A binder at this site must cover the nonpolar patches of a helical surface, accommodate the charged side chains among them, and satisfy the backbone hydrogen-bonding groups of an adjacent strand and tail. The target is a heme NO-binding domain-containing protein from Alphaproteobacteria, and the binder is a nanobody. All structures and outcomes here reflect a computational prediction of the interface, not a laboratory measurement.

Target sequence: MKGLVFTTFFGFCEARHGADMLEDVIESANLPHGGAYTSVGTYPFEEMVALITAAVQATGSTMPAMLEEFGAYCFASWVKKFPHLFDGKDLFDVLAGIDGFHETEVRKLYPDAELPSFVVVARDADCLVLHYASCKPLADLAVGVIRGAADYLGASVEIGYRQERDAVRFEIRRARNLLAA

Starting nanobody: EVQVVESGGGLVQPGGSLRLSCAASGFSFSDSGSAIAWYRQAPGNQHERVAIIFNAGFSYYRDSVKGRFTISRDNAKNTGYLQMNSLKSEDTAVYYCATTEIKYTPGIIITHYWGQGTQVTVSS

Predicted starting complex, target first:
């Protein structure tokens, strides 16, 4: 797993919960190098599991909720760095383009990165079907990314998903924005 | 029932300041992780997003308001804010708050809600 994911997770902990919580999480994770990550380095996935587990314990959250929140933060951080790739775009175009974004922007900086697969398997005007495939059990992270995109683009959606043999199948259906009473 | 109510609009001279508030009820910002956005619409124009703040505290601004406007949120009060400084006549518009409700069912439902708007008028 690339150190970029770890440094992004540190940014998430600090932004959401403050520097004191981040320090506690790093200490509790008992990392062999004390949490000294570089964005370009490659580190064991088990260290990410240790960090997320420590964060879950420190906040009283759950693993699914933590991963979803982190996924939404990841999307927000992409917008911060590349706002013109996302501003004013259609939600389905953004979600269908995640693999292209990974290949053009992430792989340039990290040529050996293991990137999750987001494959469009069906699309019409109201529905997008994606297969999410990763060698890591991070489906809740993918939910968070989809949520972050919907929030940023002002899109109301219904999201269904299920584990299939080789992928998580997401069905994303447009819904209407509502005027509050 | 979800409610989104804007307040704090009014008449102000150029260079003045206003603070808009967006009070939501019927769901919790803390539980849903919602984004809060401010939009505005001047007569004869399409509405435009002025600012957005994510639950994680990231904020993004339209270029024409950067450095003058500050979006913030207080999840404990279920309220978002837009501090508008150095107001210009071109900031005259109806300002709308938009918030997101997230419902966790067998699936996930993300619903964007809009308020009724509050008038901001910048005039000599």
């Amino acid at each position: 797993m690339k150190g970029l994911v770890f440094t992004t997770f540190f940014g998430f902990c600090e932004a959401r919960h403050g520097a004191d919580m981040l320090e506690d999480v790093i200490e509790s994770a008992n990392l062999p190098h004390g949490g000294a990550y570089t964005s370009v380095g490659t580190y064991p996935f088990e260290e990410m599991v240790a960090l997320i587990t420590a964060a879950v314990q420190a906040t009283g959250s759950t693993m699914p909720a933590m991963l979803e929140e982190f996924g939404a933060y990841c999307f927000a951080s992409w917008v911060k760095k590349f706002p013109h790739l996302f501003d004013g775009k259609d939600l389905f175009d953004v979600l269908a383009g995640i693999d292209g974004f990974h290949e053009t922007e992430v792989r340039k900086l990290y040529p050996d990165a293991e990137l999750p697969s987001f494959v469009v398997v069906a699309r019409d005007a109201d529905c997008l079907v994606l297969h999410y495939a990763s060698c890591k059990p991070l489906a809740d992270l993918a939910v968070g990314v989809i949520r972050g995109a919907a929030d940023y683009l002002g899109a109301s959606v219904e999201i269904g998903y299920r584990q299939e043999r080789d992928a998580v199948r997401f069905e994303i259906r447009r819904a209407r924005n509502l005027l509050a009473a | 029932e979800v409610q989104v109510v804007e307040s704090g609009g009014g008449l102000v001279q150029p260079g003045g300041s206003l603070r808009l508030s967006c009070a939501a009820s019927g769901f919790s910002f803390s539980d849903s992780g919602s984004a809060i956005a401010w939009y505005r619409q001047a007569p004869g124009n399409q509405h435009e997003r002025v600012a957005i703040i994510f639950n994680a505290g990231f904020s993004y601004y339209r270029d024409s308001v950067k450095g003058r406007f500050t979006i913030s949120r207080d999840n404990a009060k279920n309220t978002g804010y837009l501090q508008m400084n150095s107001l210009k006549s071109e900031d005259t518009a109806v300002y709308y708050c938009a918030t997101t409700e997230i419902k966790y069912t067998p699936g996930i439902i993300i619903t964007h809600y809009w308020g009724q708007g509050t008038q901001v008028t910048v005039s000599s």

Numbering is sequential along each chain and follows no antibody scheme. Initially, the binder's CDR2 lies against the target helices around Ala76 and Tyr152, while CDR3 pairs with the target strand at Val157 and Ile159 and continues along the C-terminal tail. Every mutation is made in the binder, and each round is compared with the baseline, the best design so far.

Round 1 puts tyrosine in place of Phe54, a CDR2 residue resting against target Ala76 and Tyr152. The predicted verdict is that binding worsens. The tyrosine only grazes target Ala76, Gly148, Asp151 and Tyr152, and neighbouring CDR2 residues lose some packing. The added hydroxyl probably suits this largely nonpolar patch poorly.

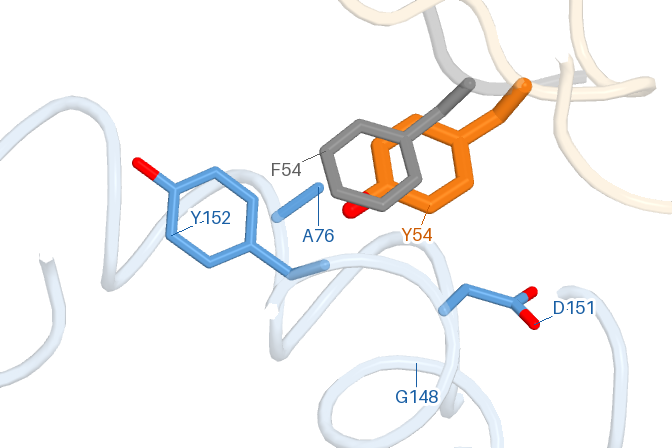
Tyrosine (new side chain, orange) in place of Phe54 (old side chain, gray), with target Ala76, Gly148, Asp151 and Tyr152 in blue. In every panel, a dashed line is a polar contact in that particular model; the description keeps to bonds found in a majority of the models.

Round 2 tests glutamine in place of Ile102, which sits in CDR3 against target Arg147. Relative to the baseline, predicted binding is far weaker. No reliable pose emerges, but a longer, more flexible side chain may fit beside the arginine less well than a compact, β-branched one.

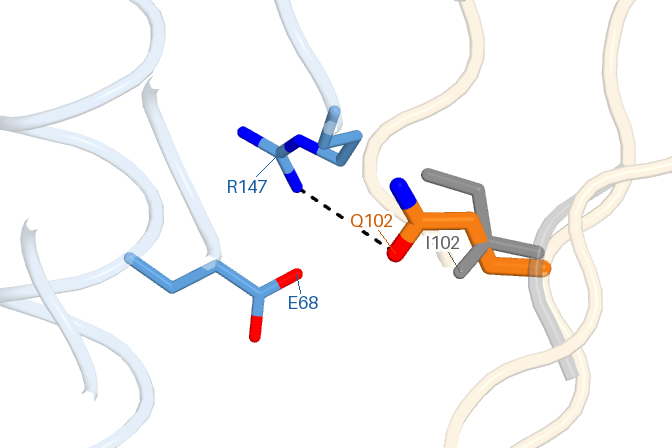
Glutamine in place of Ile102, with target Glu68 and Arg147.

Round 3 introduces threonine in place of Tyr60. This CDR2 tyrosine hydrogen-bonds to the backbone of target Ala76 and Lys80 and lies against target Val79, Lys80 and Tyr152. After the mutation, the binder is expected to show a large loss in affinity. Its placement becomes uncertain, plausibly because threonine is too short to reach those backbone groups or replace the ring's surface.

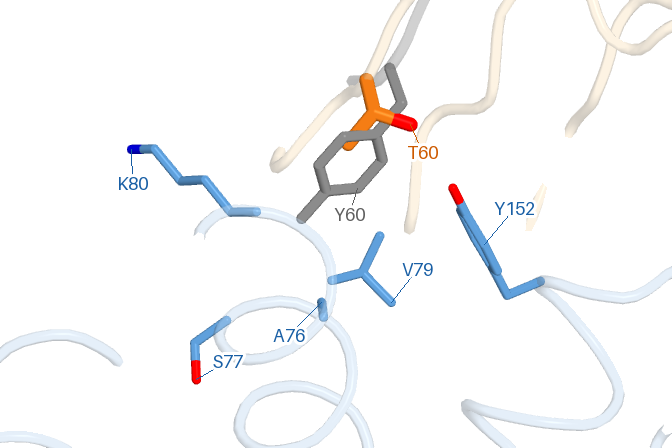
Threonine in place of Tyr60, with target Ala76, Val79, Lys80 and Tyr152.

Round 4 puts asparagine in place of Phe54, the ring against target Ala76 and Tyr152. The computed verdict is much worse binding, with no dependable geometry. A small polar amide would likely leave this hydrophobic surface poorly covered.

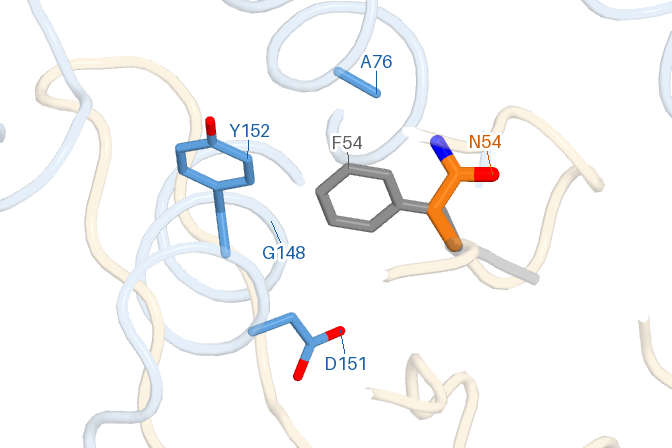
Asparagine in place of Phe54, laid onto the earlier design's pose, with target Ala76, Asp151 and Tyr152.

Round 5 tests proline in place of Tyr113, a CDR3 residue touching Leu178 and Ala180 in the target's tail. Against the baseline, the variant is predicted to bind far more weakly, and its contacts cannot be assigned. Proline removes the ring and may also distort the backbone between binder His112 and Trp114, both of which hydrogen-bond to the tail.

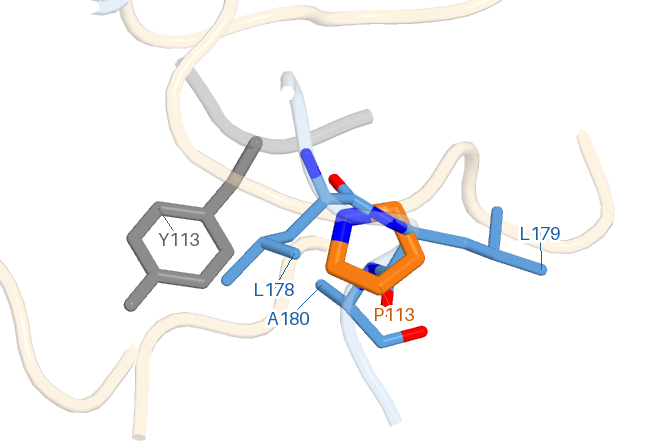
Proline in place of Tyr113, laid onto the earlier design's pose, with target Leu178, Leu179 and Ala180.

Round 6 introduces asparagine in place of Ile108, which in CDR3 contacts target Val143 and pairs its backbone with target Ile159. A steep drop in affinity is expected, and the complex has no well-defined arrangement. Asparagine could still make the backbone bond, so the loss probably reflects a need for a nonpolar, strand-favoring side chain.

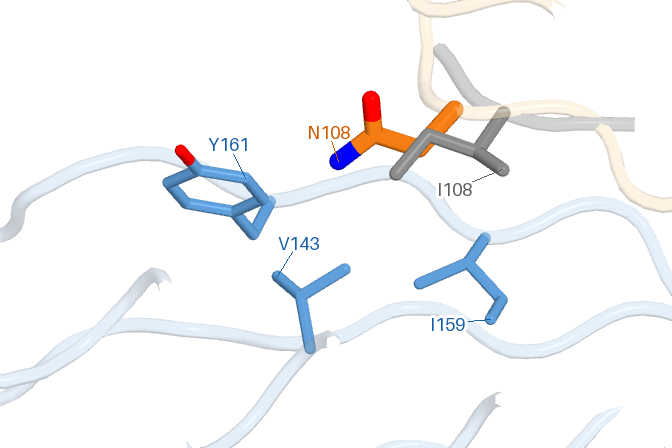
Asparagine in place of Ile108, with target Val143, Ile159 and Tyr161.

Round 7 puts histidine in place of Phe54, again altering the contact with target Ala76 and Tyr152. Binding is predicted to worsen. The histidine merely brushes target Ala72 and Tyr73, and binder Ile108 loses contact with target Val143. Aromatic character alone appears insufficient when the ring is polar.

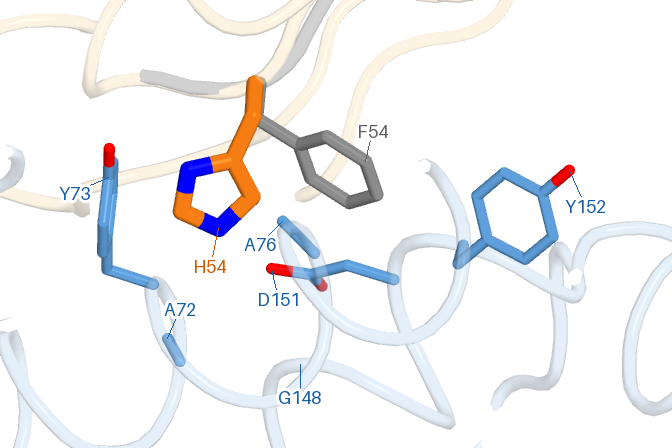
Histidine in place of Phe54, with target Ala72, Tyr73, Ala76 and Tyr152.

Round 8 tests valine in place of Phe58, whose ring extends from CDR2 across target Tyr73, Ala76, Ser77 and Lys80. Modelled binding is much weaker than the baseline's, and no trustworthy pose results. Valine is hydrophobic but probably too small to span these successive helical turns.

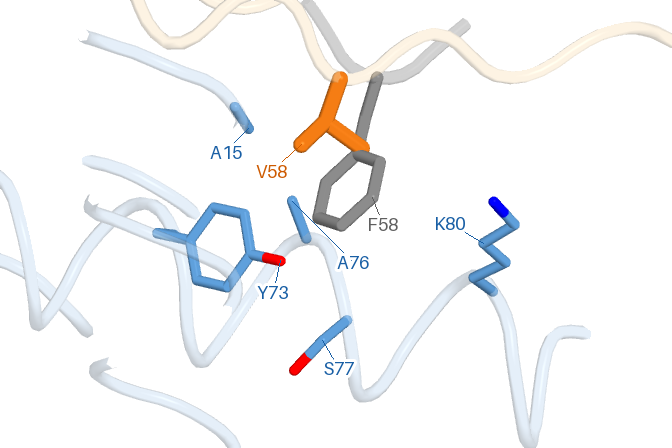
Valine in place of Phe58, with target Tyr73, Ala76, Ser77 and Lys80.

Round 9 combines glutamate in place of Ile52 with valine in place of His112. In CDR2, Ile52 touches target Tyr152. In CDR3, His112 lies against target Gly154, Ala155 and Asn177, and its backbone hydrogen-bonds to target Ser156 and Leu178. After both mutations, the binder is expected to lose much of its affinity. Its position is unresolved, and the cause could be a partly buried charge, lost histidine packing, or both.

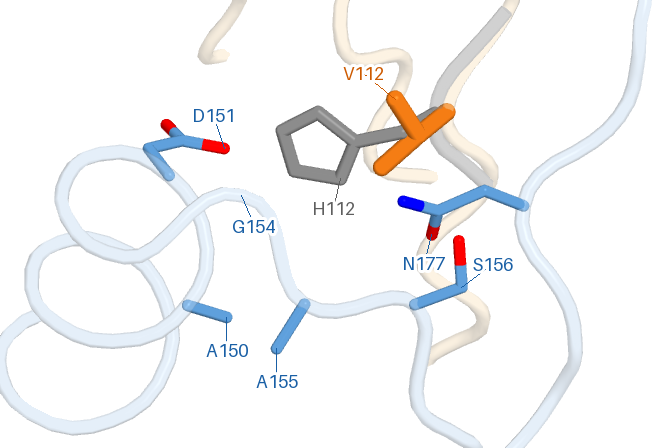
Valine in place of His112, laid onto the earlier design's pose, with target Gly154, Ala155, Ser156 and Asn177.

Round 10 puts proline in place of Ala35, a CDR1 residue touching target Asp151. The predicted verdict is sharply worsened binding. There is no reliable structure to explain it, although proline may disturb the binder's own backbone here.

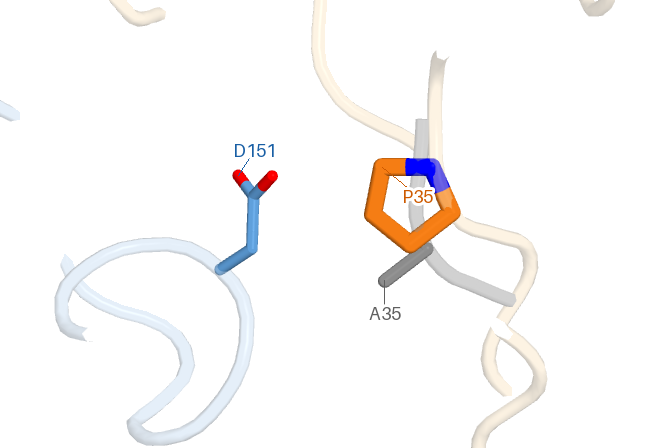
Proline in place of Ala35, with target Asp151.

Round 11 tests arginine in place of Gly107, a CDR3 residue in only glancing contact with target Ile159. Predicted binding is stronger, and this variant becomes the baseline. The arginine lies along target Glu158, Ile159 and Gly160 and forms salt bridges with target Glu158 and Glu171, which apparently outweigh repulsion from nearby target Arg173. Elsewhere, binder Val2 and Gln116 gain contacts with the tail, while binder Ile109 loses its packing against target Glu158.

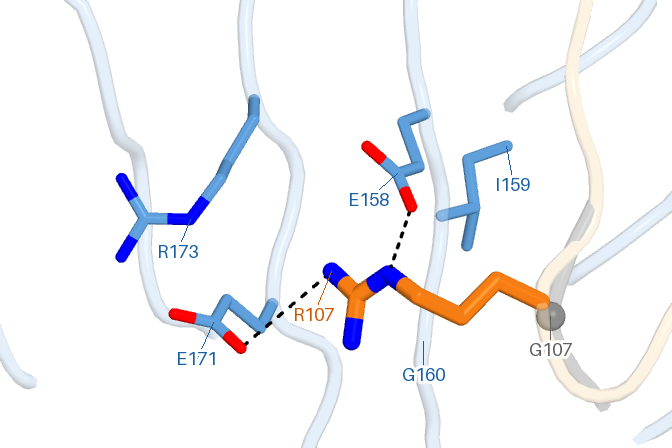
Arginine in place of Gly107, with target Glu158, Ile159, Gly160, Glu171 and Arg173.

Round 12 introduces arginine in place of Ile52, the CDR2 neighbour of target Tyr152. The binder is expected to show a large loss in affinity, and it cannot be placed with confidence. A long, charged side chain likely fits this nonpolar contact badly. The earlier glutamate variant agrees with an intolerance of charge, though it carries a second mutation.

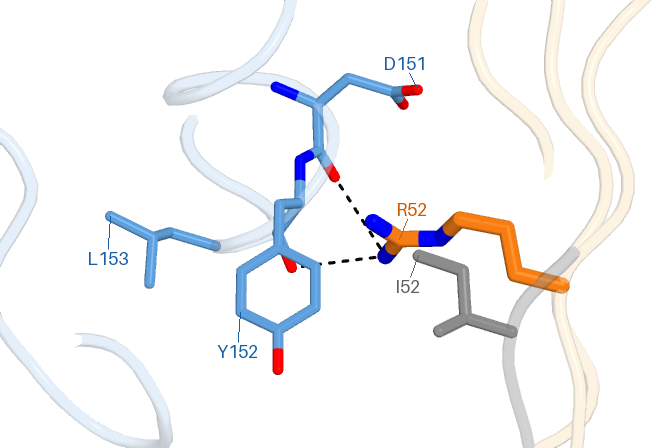
Arginine in place of Ile52, with target Asp151, Tyr152 and Leu153.

Round 13 puts tryptophan in place of Ile102, which rests on target Arg147. The computed verdict is far worse binding, without a settled pose. The indole is probably too bulky, suggesting, as glutamine does, that size and shape constrain this position.

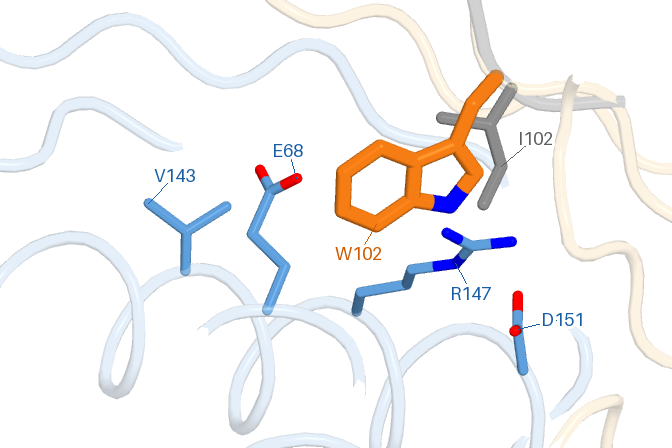
Tryptophan in place of Ile102, with target Glu68, Val143, Arg147 and Asp151.

Round 14 pairs leucine in place of Phe54 with phenylalanine in place of Asn55, both in CDR2. Phe54 contacts target Ala76 and Tyr152, whereas Asn55 scarcely reaches target Arg16. The pair is predicted to bind more strongly than the baseline and is carried forward. Leu54 keeps both contacts and adds target Asp151, while Phe55 lies against target Arg16 and Glu69. The broader packing may offset the lost hydrogen bond from binder Thr100 to target Asp151 and the lost contact of binder Ile108 with target Val143. Neither mutation can be credited alone.

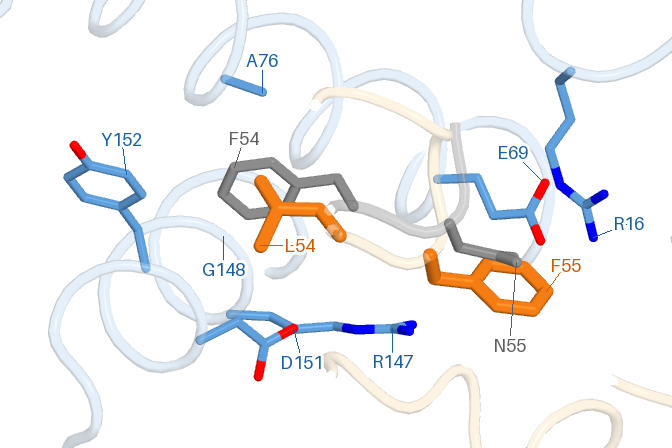
Leucine in place of Phe54 and phenylalanine in place of Asn55, with target Arg16, Glu69, Ala76, Asp151 and Tyr152.

Round 15 introduces threonine in place of Ile102, beside target Arg147. After this mutation, a gain in affinity is expected, and the variant becomes the baseline. Threonine still packs against the arginine and now also hydrogen-bonds to it. The backbone of binder Ser59 gains a hydrogen bond to target Lys80, and binder Ile108 regains target Val143. Unlike glutamine or tryptophan, threonine retains a compact, β-branched shape, which probably lets it add a polar contact without crowding.

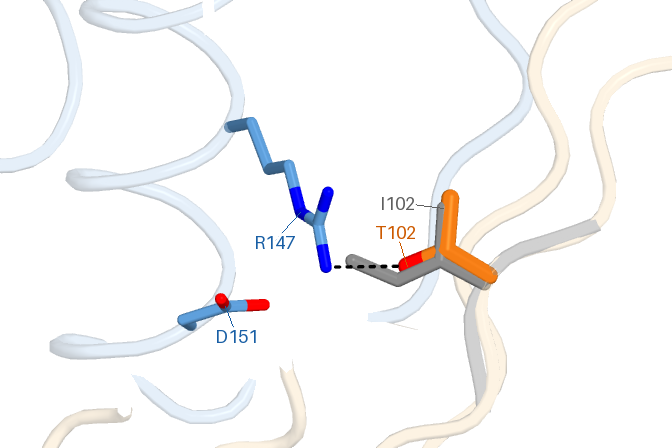
Threonine in place of Ile102, with target Arg147 and Asp151.

Round 16 combines tyrosine in place of Phe55 with lysine in place of Ala56. In the baseline's CDR2, Phe55 rests on target Arg16, and Ala56 skims target Arg16 and Tyr73. The predicted verdict is worse binding. Tyr55 hydrogen-bonds to the backbone of target Glu69 and contacts target Ala72 and Tyr73, but Lys56 finds no consistent partner. Binder Ser59, Thr102 and His112 lose hydrogen bonds, which may outweigh the new contacts, and either mutation could be responsible.

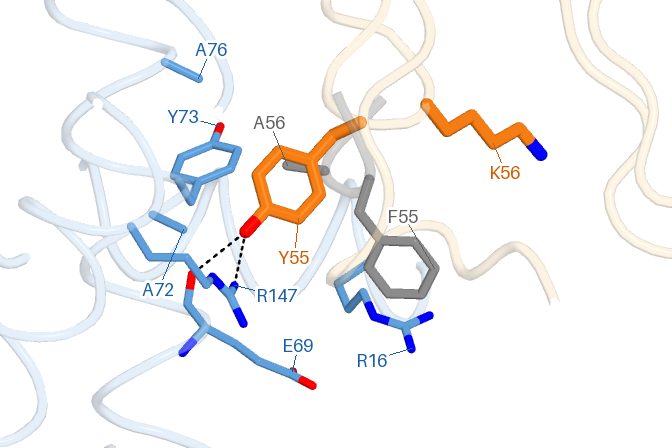
Tyrosine in place of Phe55 and lysine in place of Ala56, with target Arg16, Glu69, Ala72 and Tyr73.

Round 17 tests aspartate in place of Ser32 together with valine in place of Leu54. Ser32, in CDR1, hydrogen-bonds through its backbone to target Arg147, and Leu54 touches target Ala76, Asp151 and Tyr152. Predicted binding is roughly equivalent, so the baseline stands. Asp32 keeps the backbone bond, although binder Gly33 loses its own to the same arginine. Val54 retains only target Tyr152, while binder Phe55 gains target Glu69, Ala72 and Arg147, perhaps compensating.

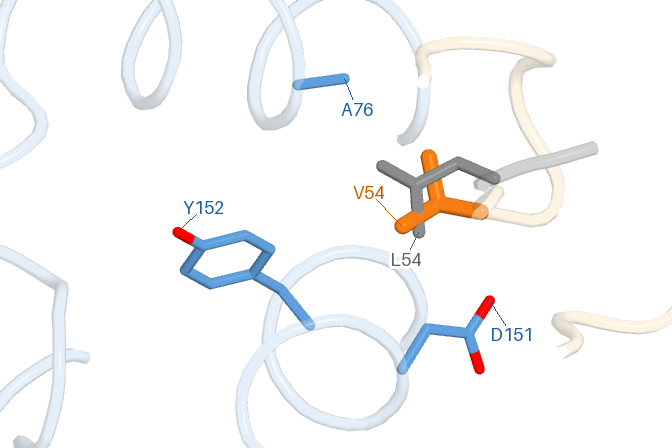
Valine in place of Leu54, with target Ala76, Asp151 and Tyr152.

Round 18 puts methionine in place of Ile110, a CDR3 residue that contacts target Arg147 and Val157 and pairs with the latter's backbone. The binder is expected to show near parity in affinity with the baseline, and the mutation is not kept. Methionine preserves these interactions and also reaches target Ala150 and Asp151, and binder Thr100 recovers its hydrogen bond. However, binder Gly33 and His112 lose hydrogen bonds and binder Ile108 loses packing, so the changes seem to cancel.

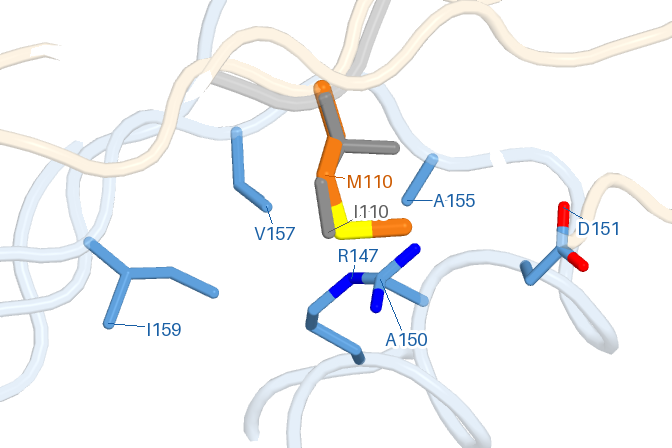
Methionine in place of Ile110, with target Arg147, Ala150, Asp151 and Val157.

The best design overall is that of round 15, with leucine in place of Phe54, phenylalanine in place of Asn55, threonine in place of Ile102 and arginine in place of Gly107. Its interface is modelled with confidence, and it is predicted to bind far better than the starting nanobody.

Final sequence: EVQVVESGGGLVQPGGSLRLSCAASGFSFSDSGSAIAWYRQAPGNQHERVAIILFAGFSYYRDSVKGRFTISRDNAKNTGYLQMNSLKSEDTAVYYCATTETKYTPRIIITHYWGQGTQVTVSS

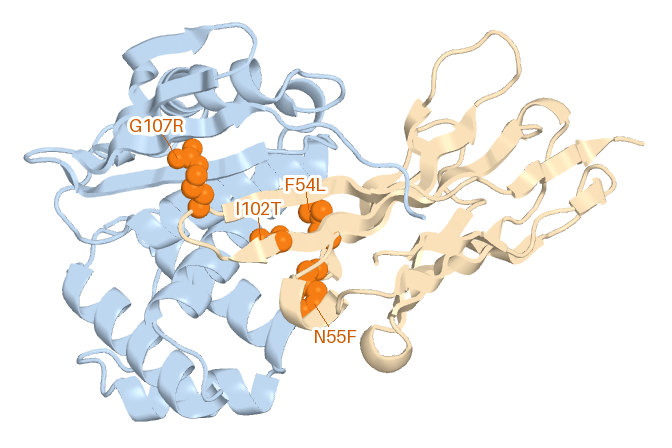
The final complex, with the target pale blue, the binder pale orange and the side chains that differ from the start as orange spheres.

Against the target helices, the predictions favor a largely hydrophobic CDR2. This means isoleucine at binder position 52, the large rings of Phe58 and Tyr60, and a nonpolar side chain at 54, where leucine does well alongside Phe55. Beside target Arg147, they favor a compact, β-branched residue at binder position 102, with hydrogen-bonding threonine the best of those tried.

Along the target strand and tail, they favor intact backbone pairing through binder positions 108, 110, 112 and 114, supported by isoleucine at 108 and either isoleucine or methionine at 110. Arginine at binder position 107 complements target Glu158 and Glu171. In the binder, the predictions argue against charge at 52, polar groups at 54 or 108, small side chains at 58 or 60, long or bulky ones at 102, and proline at 35 or 113.